A single tryptophan sits near one end of the target site, a mostly helical surface where leucines and phenylalanines mingle with histidines and charged side chains. The target was a CZB domain-containing protein from an unclassified Campylobacter, possibly just one domain of it, and the binder was an 80-residue helical minibinder. All complexes described here were modelled, and the binding outcomes are predictions drawn from them, not measurements.

Target sequence: MSDHHSCRLGKWYQGDGREIFGSNEIFKQLDKPHSKVHKLINDSLAIDSDESLIAQNFQKAEEASQTLFSLFDRMLEERLHRLN

Starting binder: MSERRELLRELRRAFEARGLDPESELLLARYEFFFDNYDKIREIARGSSSSELRSRLQQLDQRDEEIIKAMREIVEAVEA

The two are predicted to dock like this:
Amino acid sequence: MSDHHSCRLGKWYQGDGREIFGSNEIFKQLDKPHSKVHKLINDSLAIDSDESLIAQNFQKAEEASQTLFSLFDRMLEERLHRLN
Amino acid sequence: MSERRELLRELRRAFEARGLDPESELLLARYEFFFDNYDKIREIARGSSSSELRSRLQQLDQRDEEIIKAMREIVEAVEA
Repeated sequence: MSDHHSCRLGKWYQGDGREIFGSNEIFKQLDKPHSKVHKLINDSLAIDSDESLIAQNFQKAEEASQTLFSLFDRMLEERLHRLN
Repeated sequence: MSERRELLRELRRAFEARGLDPESELLLARYEFFFDNYDKIREIARGSSSSELRSRLQQLDQRDEEIIKAMREIVEAVEA
């Protein structure tokens, strides 16, 4: 069960992203919502007949994705403030 | 479908040719993450008669088209 190593975002997180942002506290917060999206969608693959639970998982995955993108925006904003 | 992936590859090449900066790298990661999740959600919901799941797919289709349009505009701007 290779979780998010094959994902482009996961490769960035372990490579170039870590080199550029690795000491930023916001960067450390990215992993939890990132893995949560993967987990919720993968869990939904195992659900056979409970469409209400699938829909709940999709909504929770969308919320986690919005959290992840909000953290990206804050991390970039902090970098831009340092440049100016 | 495959147009989305091809467009993403084209955008990456354009950014790499001009010097990949952190903002561009995060933008590529965001679009690829969305497309990967969209493909999985569509596959899971395939064959469902649930109106709730169909409604969520319609919302994803609209967001997918908005992202494709944004990517195309960026590629054109970078390659001009």

The binder met the target mainly through its second helix, the following loop and its third helix. Each mutant was built on, and compared with, the best design so far, here called the template.

## Ser50Tyr

Binder Ser50, in the loop, rested against target Glu51. Following Ser50Tyr, the target was predicted to be bound far worse than by the template. The mutant could not be placed reliably, but a large ring may be hard to accommodate where a small serine had lain so close to the target.

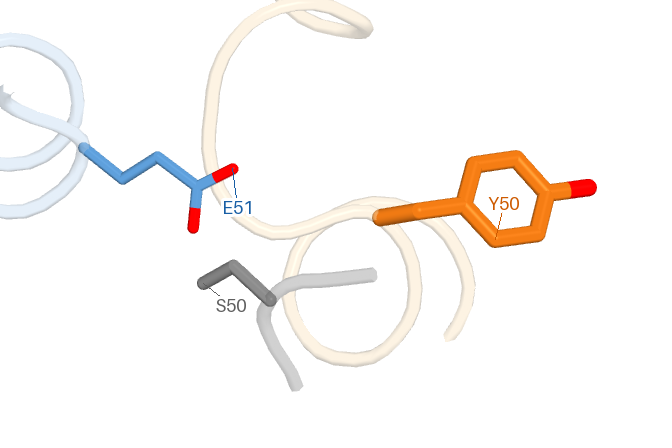
Ser50Tyr laid onto the template's pose beside target Glu51, with the old side chain gray, the new one orange and target residues blue. Only one of the repeated predictions is pictured each time, with dashes for its possible hydrogen bonds; the text follows the consensus of the predictions, so the two can differ.

## Glu25Ile

On the binder's second helix, Glu25 lay against target Trp12, close to the like charge of target Asp16. Under Glu25Ile, the predicted interface became much weaker, and no dependable arrangement emerged. Removing a repulsion and offering the tryptophan a hydrophobic partner might have seemed helpful, so the original contacts do not explain the loss.

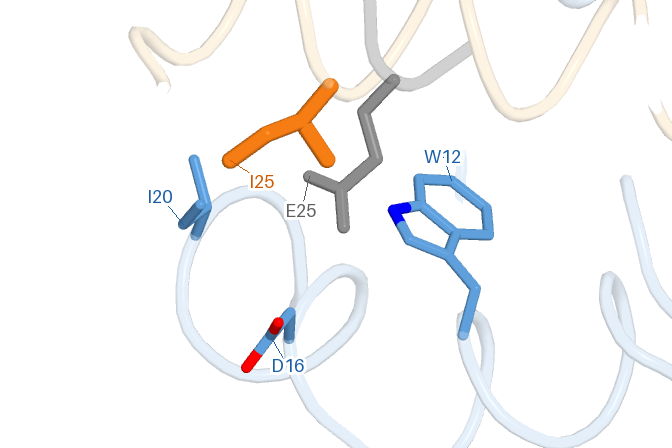
Glu25Ile with target Trp12, Asp16 and Ile20.

## Glu32Ala

Binder Glu32, two turns along, leaned on target Arg8. Glu32Ala made predicted binding far weaker and left the binder's position uncertain. Alanine has neither the reach nor the negative charge to complement an arginine, and either loss could have mattered.

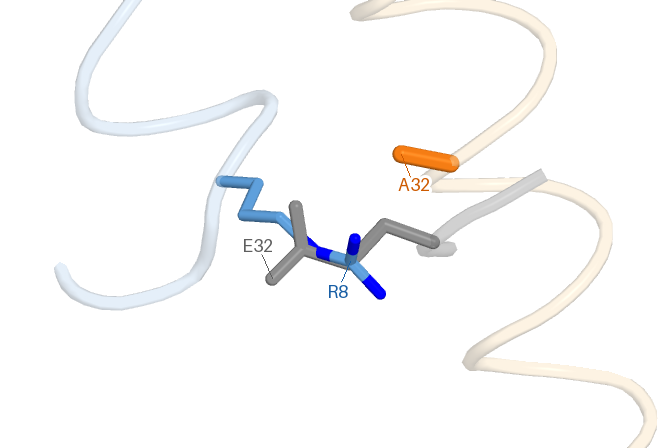
Glu32Ala beside target Arg8.

## Ile41Leu

Binder Ile41, late in the second helix, touched the target's own Ile41 and its Phe58. With Ile41Leu, the modelled binder gripped the target about as well as before, and the template was kept.

The leucine retained only Phe58. Elsewhere, binder Glu23, Leu26 and Ala45 picked up target Leu83, Phe21 and Phe58, respectively, while binder Ala29, Phe33 and Ser50 let go of target Leu9, His38 and Glu51. The gains and losses apparently cancelled.

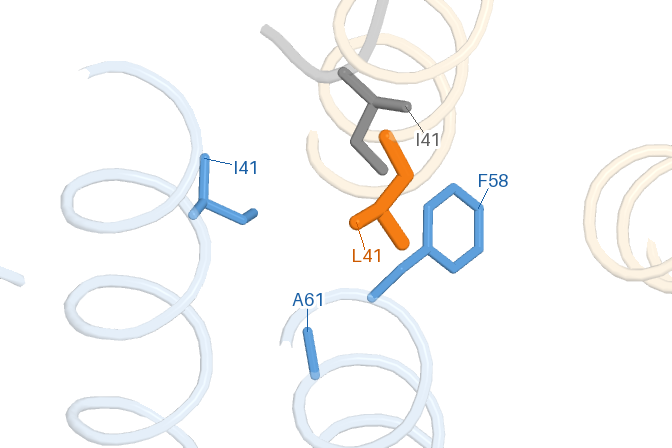
Ile41Leu with target Ile41, Phe58 and Ala61.

## Pro22Phe/Glu23Ile/Arg30Trp/Lys40Asn

Along the binder's second helix, Pro22 touched target Ile20, Glu23 touched target Leu76, and Lys40 touched target Ile41. Binder Arg30 lay across target Phe69 and Phe72 and formed a salt bridge to Asp73. Following Pro22Phe/Glu23Ile/Arg30Trp/Lys40Asn, the target was expected to be bound much worse.

There was no trustworthy complex to inspect. Two new aromatic side chains may have crowded the interface, but no single mutation could be blamed.

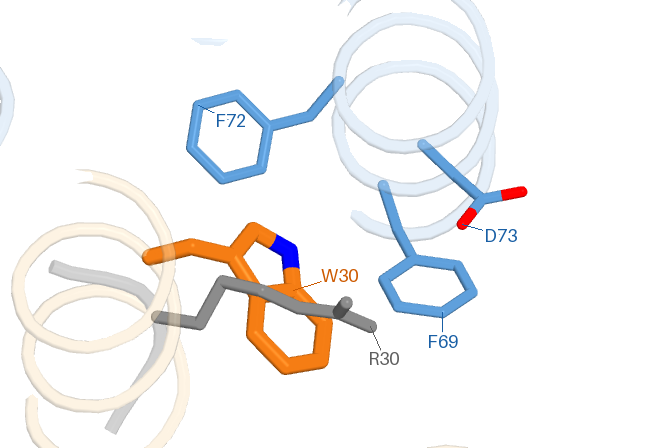
Arg30Trp with target Phe69, Phe72 and Asp73.

## Leu26Met

Binder Leu26, on the second helix, nestled among target Trp12, Phe72 and Leu76. Under Leu26Met, the computed interface became neither stronger nor weaker, so leucine stayed. Methionine kept those partners and also reached target Phe21, suggesting that this hydrophobic patch accepted either aliphatic shape.

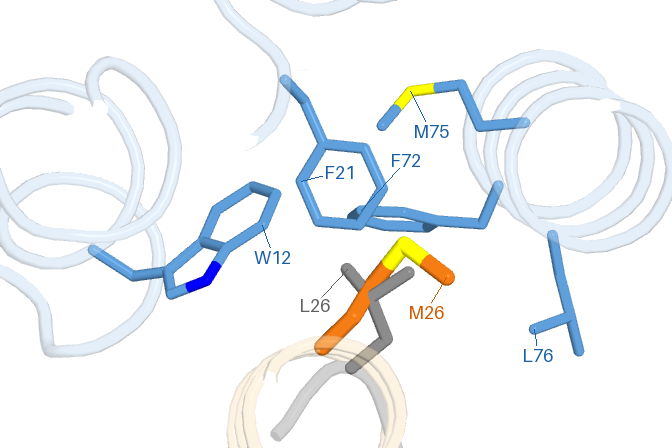
Leu26Met among target Trp12, Phe21, Phe72, Met75 and Leu76.

## Arg63Asn

From the binder's third helix, Arg63 lay against target Glu62 and made a salt bridge with it. Arg63Asn made predicted binding weaker, with no well-defined complex. Asparagine is short and neutral, and probably could not replace that ion pair.

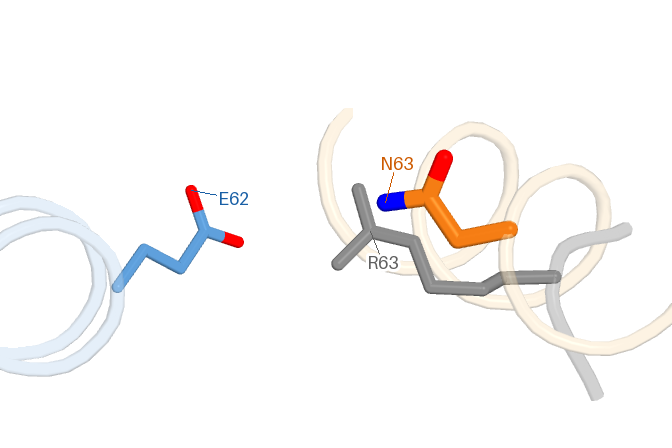
Arg63Asn opposite target Glu62.

## Glu52Trp

Binder Glu52, at the start of the third helix, touched target Ala55. With Glu52Trp, the binder was predicted to grip the target less well, and its placement became doubtful. An alanine offers little surface to an indole ring, though this one contact does not settle the cause.

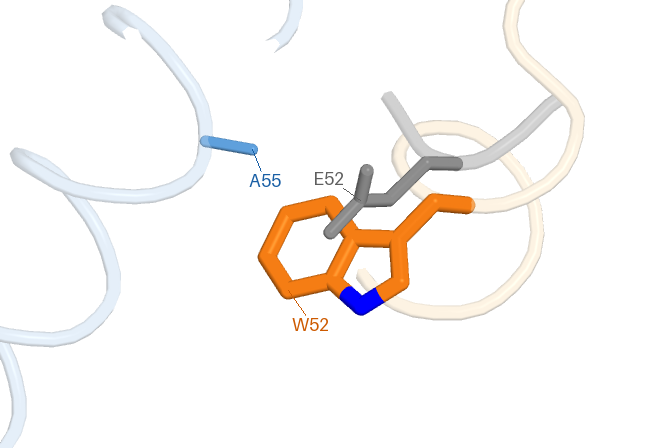
Glu52Trp beside target Ala55.

## Glu23Gly/Phe33Leu/Asn37Ser/Lys40Asn

Binder Phe33, midway along the second helix, occupied a pocket lined by target Leu9, His34, Val37, His38, Leu68 and Phe69. Binder Glu23 touched target Leu76, while binder Asn37 and Lys40 both met target Ile41. Following Glu23Gly/Phe33Leu/Asn37Ser/Lys40Asn, modelled binding was worse than the template's.

No convincing binding mode was found. Every replacement was smaller, and glycine can loosen a helix, but the individual effects could not be separated.

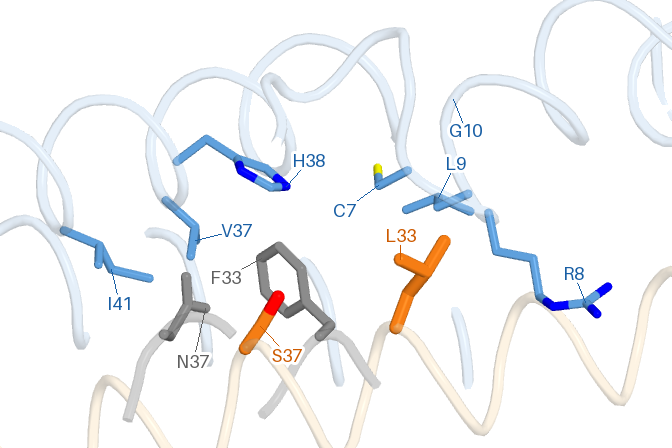
Phe33Leu and Asn37Ser with nearby target residues, including Leu9, Val37, His38 and Ile41.

## Arg30His

Here binder Arg30, which spanned target Phe69 and Phe72 to reach Asp73, was changed alone. Under Arg30His, the predicted interface became far weaker, and the binder found no clear seat. A compact, rigid ring perhaps could not lie along the phenylalanines as a flexible chain had.

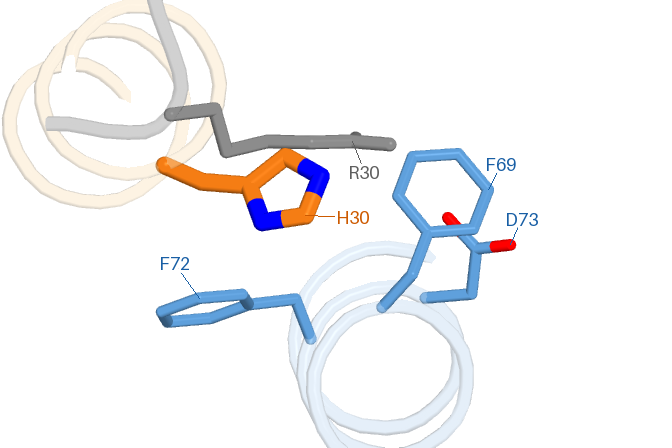
Arg30His with target Phe69, Phe72 and Asp73.

## Arg30Glu

The next mutant reversed the charge of binder Arg30, the partner of target Asp73. Arg30Glu made essentially no difference to predicted binding, and arginine was retained.

Glutamate lost the salt bridge but still lay on target Phe69 and Phe72, and binder Arg63 gained a contact with Phe69. Set beside the histidine result, this suggested that a flexible stem against the rings mattered more than the charge at its tip.

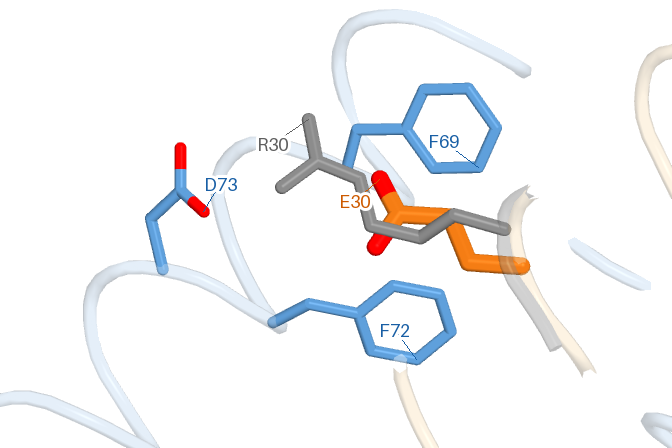
Arg30Glu with target Phe69, Phe72 and Asp73.

## Ser49Pro

Binder Ser49, in the loop, only grazed target Glu51. With Ser49Pro, the binder's computed grip was about the same, and the template stood. Proline made equally marginal contact, so this position seemed to contribute little and to tolerate a stiffer backbone.

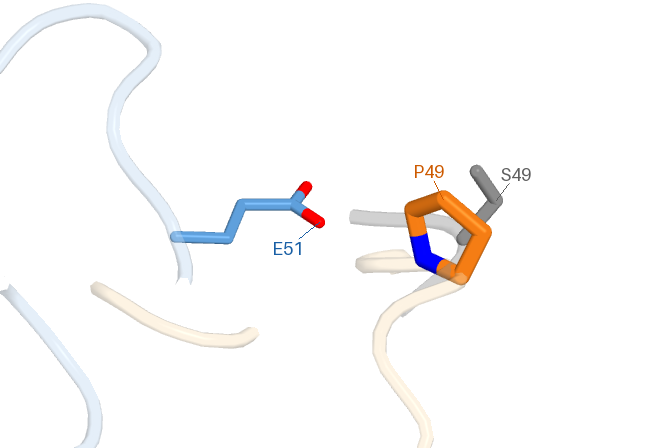
Ser49Pro near target Glu51.

## Arg63Lys

This mutant returned to binder Arg63, which both touched target Glu62 and paired with its charge. Following Arg63Lys, the target was predicted to be bound about as well as by the template, which stayed unchanged.

Lysine gave up the packing but preserved the salt bridge. Given the loss with asparagine, a long, positively charged side chain appeared to be what counted.

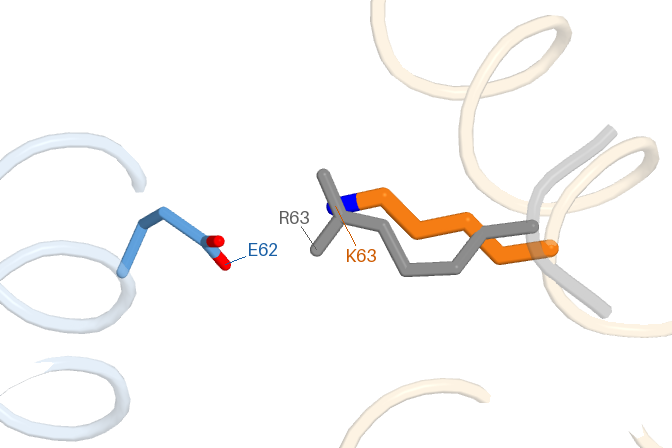
Arg63Lys opposite target Glu62.

## Leu53Tyr

Binder Leu53, early in the third helix, fitted among target Glu51, Ile54, Ala55 and Phe58. Under Leu53Tyr, the interface was expected to become weaker, and no reliable structure resulted. Tyrosine was plausibly too bulky for a spot that suited a compact aliphatic group.

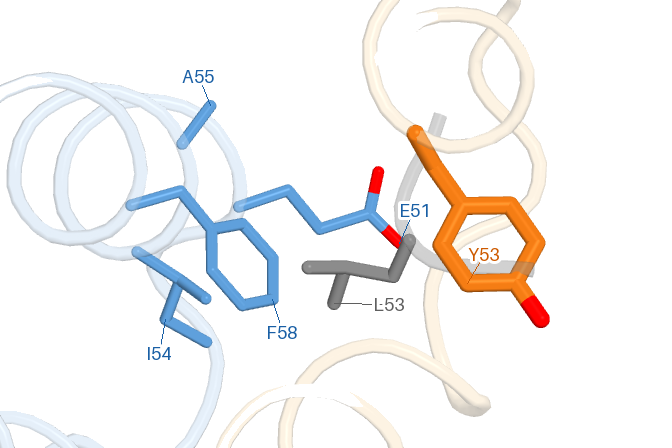
Leu53Tyr among target Glu51, Ile54, Ala55 and Phe58.

## Ala29Ile

Binder Ala29, on the second helix between Leu26 and Phe33, touched only target Leu9. Ala29Ile made predicted binding much stronger, and this mutant became the template.

Isoleucine kept Leu9 and extended to target Arg8, Trp12 and Phe72, while binder Leu26 gained target Phe21. The alanine had probably left a hydrophobic hollow underfilled, and the larger side chain joined the neighboring contacts into a continuous patch.

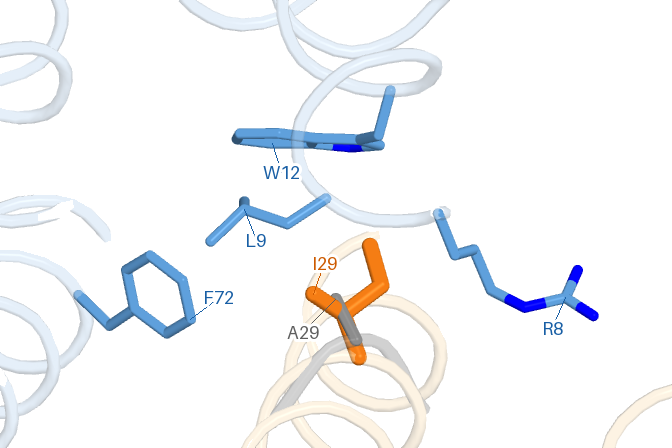
Ala29Ile among target Arg8, Leu9, Trp12 and Phe72.

## Phe33His/Lys40Ile/Ile41Val/Leu53Tyr

In the new template, binder Phe33 still occupied the pocket by target His34 and His38. Binder Lys40 touched target Ile41, binder Ile41 touched target Ile41 and Phe58, and binder Leu53 met target Glu51, Ile54, Ala55 and Phe58. With Phe33His/Lys40Ile/Ile41Val/Leu53Tyr, the modelled binder gripped far worse.

The histidine kept only target Leu9 and Phe69. Binder Ile40 still met target Ile41, but the valine held only target Phe58. The tyrosine hydrogen-bonded to the backbone of target Ala55, yet both it and binder Ser50 lost target Glu51. Thinner packing and a tyrosine already unfavorable alone may both have contributed.

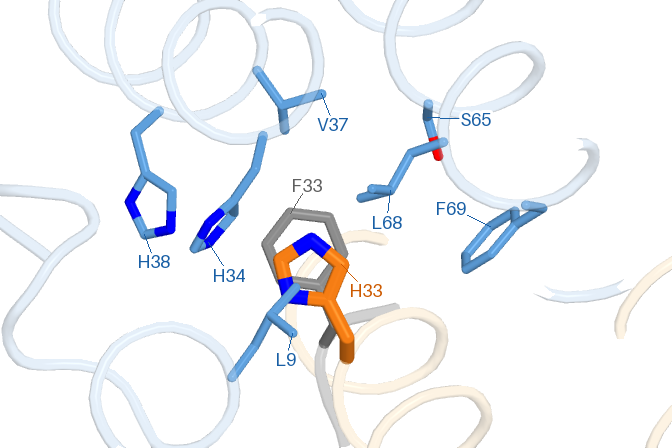
Phe33His with target Leu9, His34, Val37, His38, Ser65, Leu68 and Phe69.

## Leu27Thr/Arg30Lys/Phe33Glu/Leu53Val

Binder Leu27, on the second helix, had no consistent target partner. Binder Arg30 held target Phe69, Phe72 and Asp73, and in this template also hydrogen-bonded to the backbone of Phe69. Binder Phe33 sat in its histidine-lined pocket, and Leu53 lay by target Ile54 and Phe58. Following Leu27Thr/Arg30Lys/Phe33Glu/Leu53Val, the target was predicted to be bound better, and all four mutations were carried forward.

The threonine just brushed target Leu76. Lysine preserved the packing and salt bridge, though not the backbone bond, and valine kept all of leucine's partners. Binder Glu33 traded most of the ring's packing for hydrogen bonds to target His34 and His38, while still touching Leu9. Binder Pro22 and Glu23 also reached target Arg79, the latter through a salt bridge.

Pairing a carboxylate with the histidines is an attractive explanation, but no mutant isolated it.

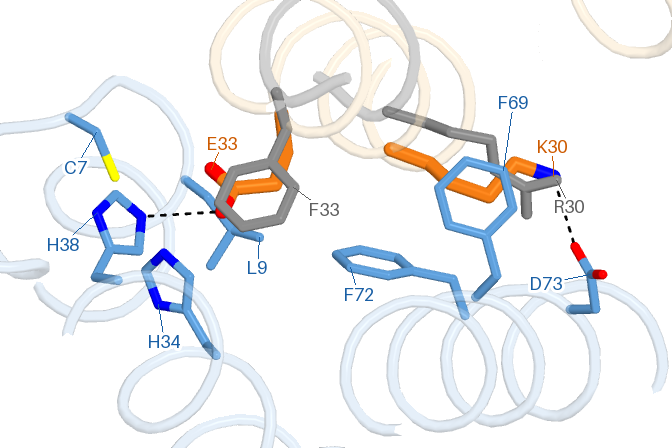
Phe33Glu and Arg30Lys with target Cys7, Leu9, His34, His38, Phe69, Phe72 and Asp73.

## Ser50Asp

Binder Ser50 now rested on target Glu51 and hydrogen-bonded to it through the backbone. Under Ser50Asp, the predicted interface became much weaker, and serine was kept.

The aspartate made no lasting target contact, probably because Glu51 repelled it. Binder Ile41, Ile44 and Ala45 gained target Ala61, Ile41 and Phe58, respectively. However, binder Glu23 and Tyr31 lost target Leu76 and Phe69, and binder Glu33 lost its bond to target His38. The disturbance seemed to spread well beyond the loop.

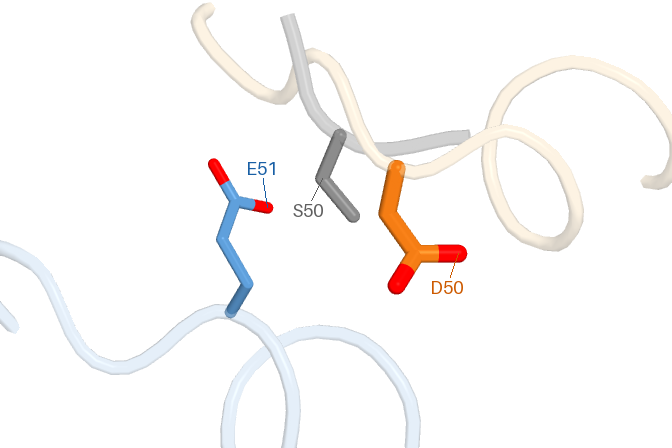
Ser50Asp beside target Glu51.

## What the predictions favor

The best design overall carried Leu27Thr/Ala29Ile/Arg30Lys/Phe33Glu/Leu53Val. It was predicted to bind far better than the starting binder, with a confidently modelled interface.

Final binder: MSERRELLRELRRAFEARGLDPESELTLIKYEEFFDNYDKIREIARGSSSSEVRSRLQQLDQRDEEIIKAMREIVEAVEA

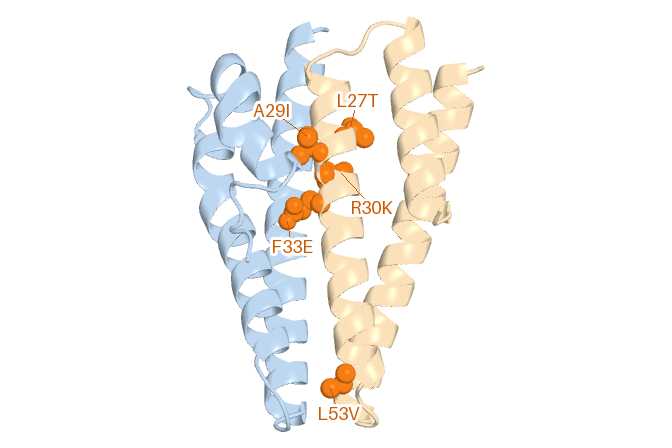
The final complex, with the target pale blue, the binder pale orange and side chains that differ from the start as orange spheres.

The predictions favored filling the hydrophobic patch around target Leu9, Trp12 and Phe72. Isoleucine at binder position 29 gave the only gain traceable to one mutation, and leucine or methionine served beside it at 26. Binder position 30 suited a flexible chain across target Phe69 and Phe72, with either charge tolerated. At 33, glutamate facing target His34 and His38 belonged to the best combination, although its own contribution remained unknown.

Around target Phe58, the models favored moderate aliphatic side chains: isoleucine or leucine at binder position 41, and leucine or valine at 53. At the edges, they favored glutamates at binder 25 and 32, both finally salt-bridged to target Arg8, and arginine or lysine at 63 for target Glu62. Binder position 50 did best with a small, neutral serine against target Glu51.

The changes to avoid, by these predictions, were rings at binder positions 30, 50, 52 and 53, a negative charge at 50, and removal of the charged side chains at 25, 32 or 63.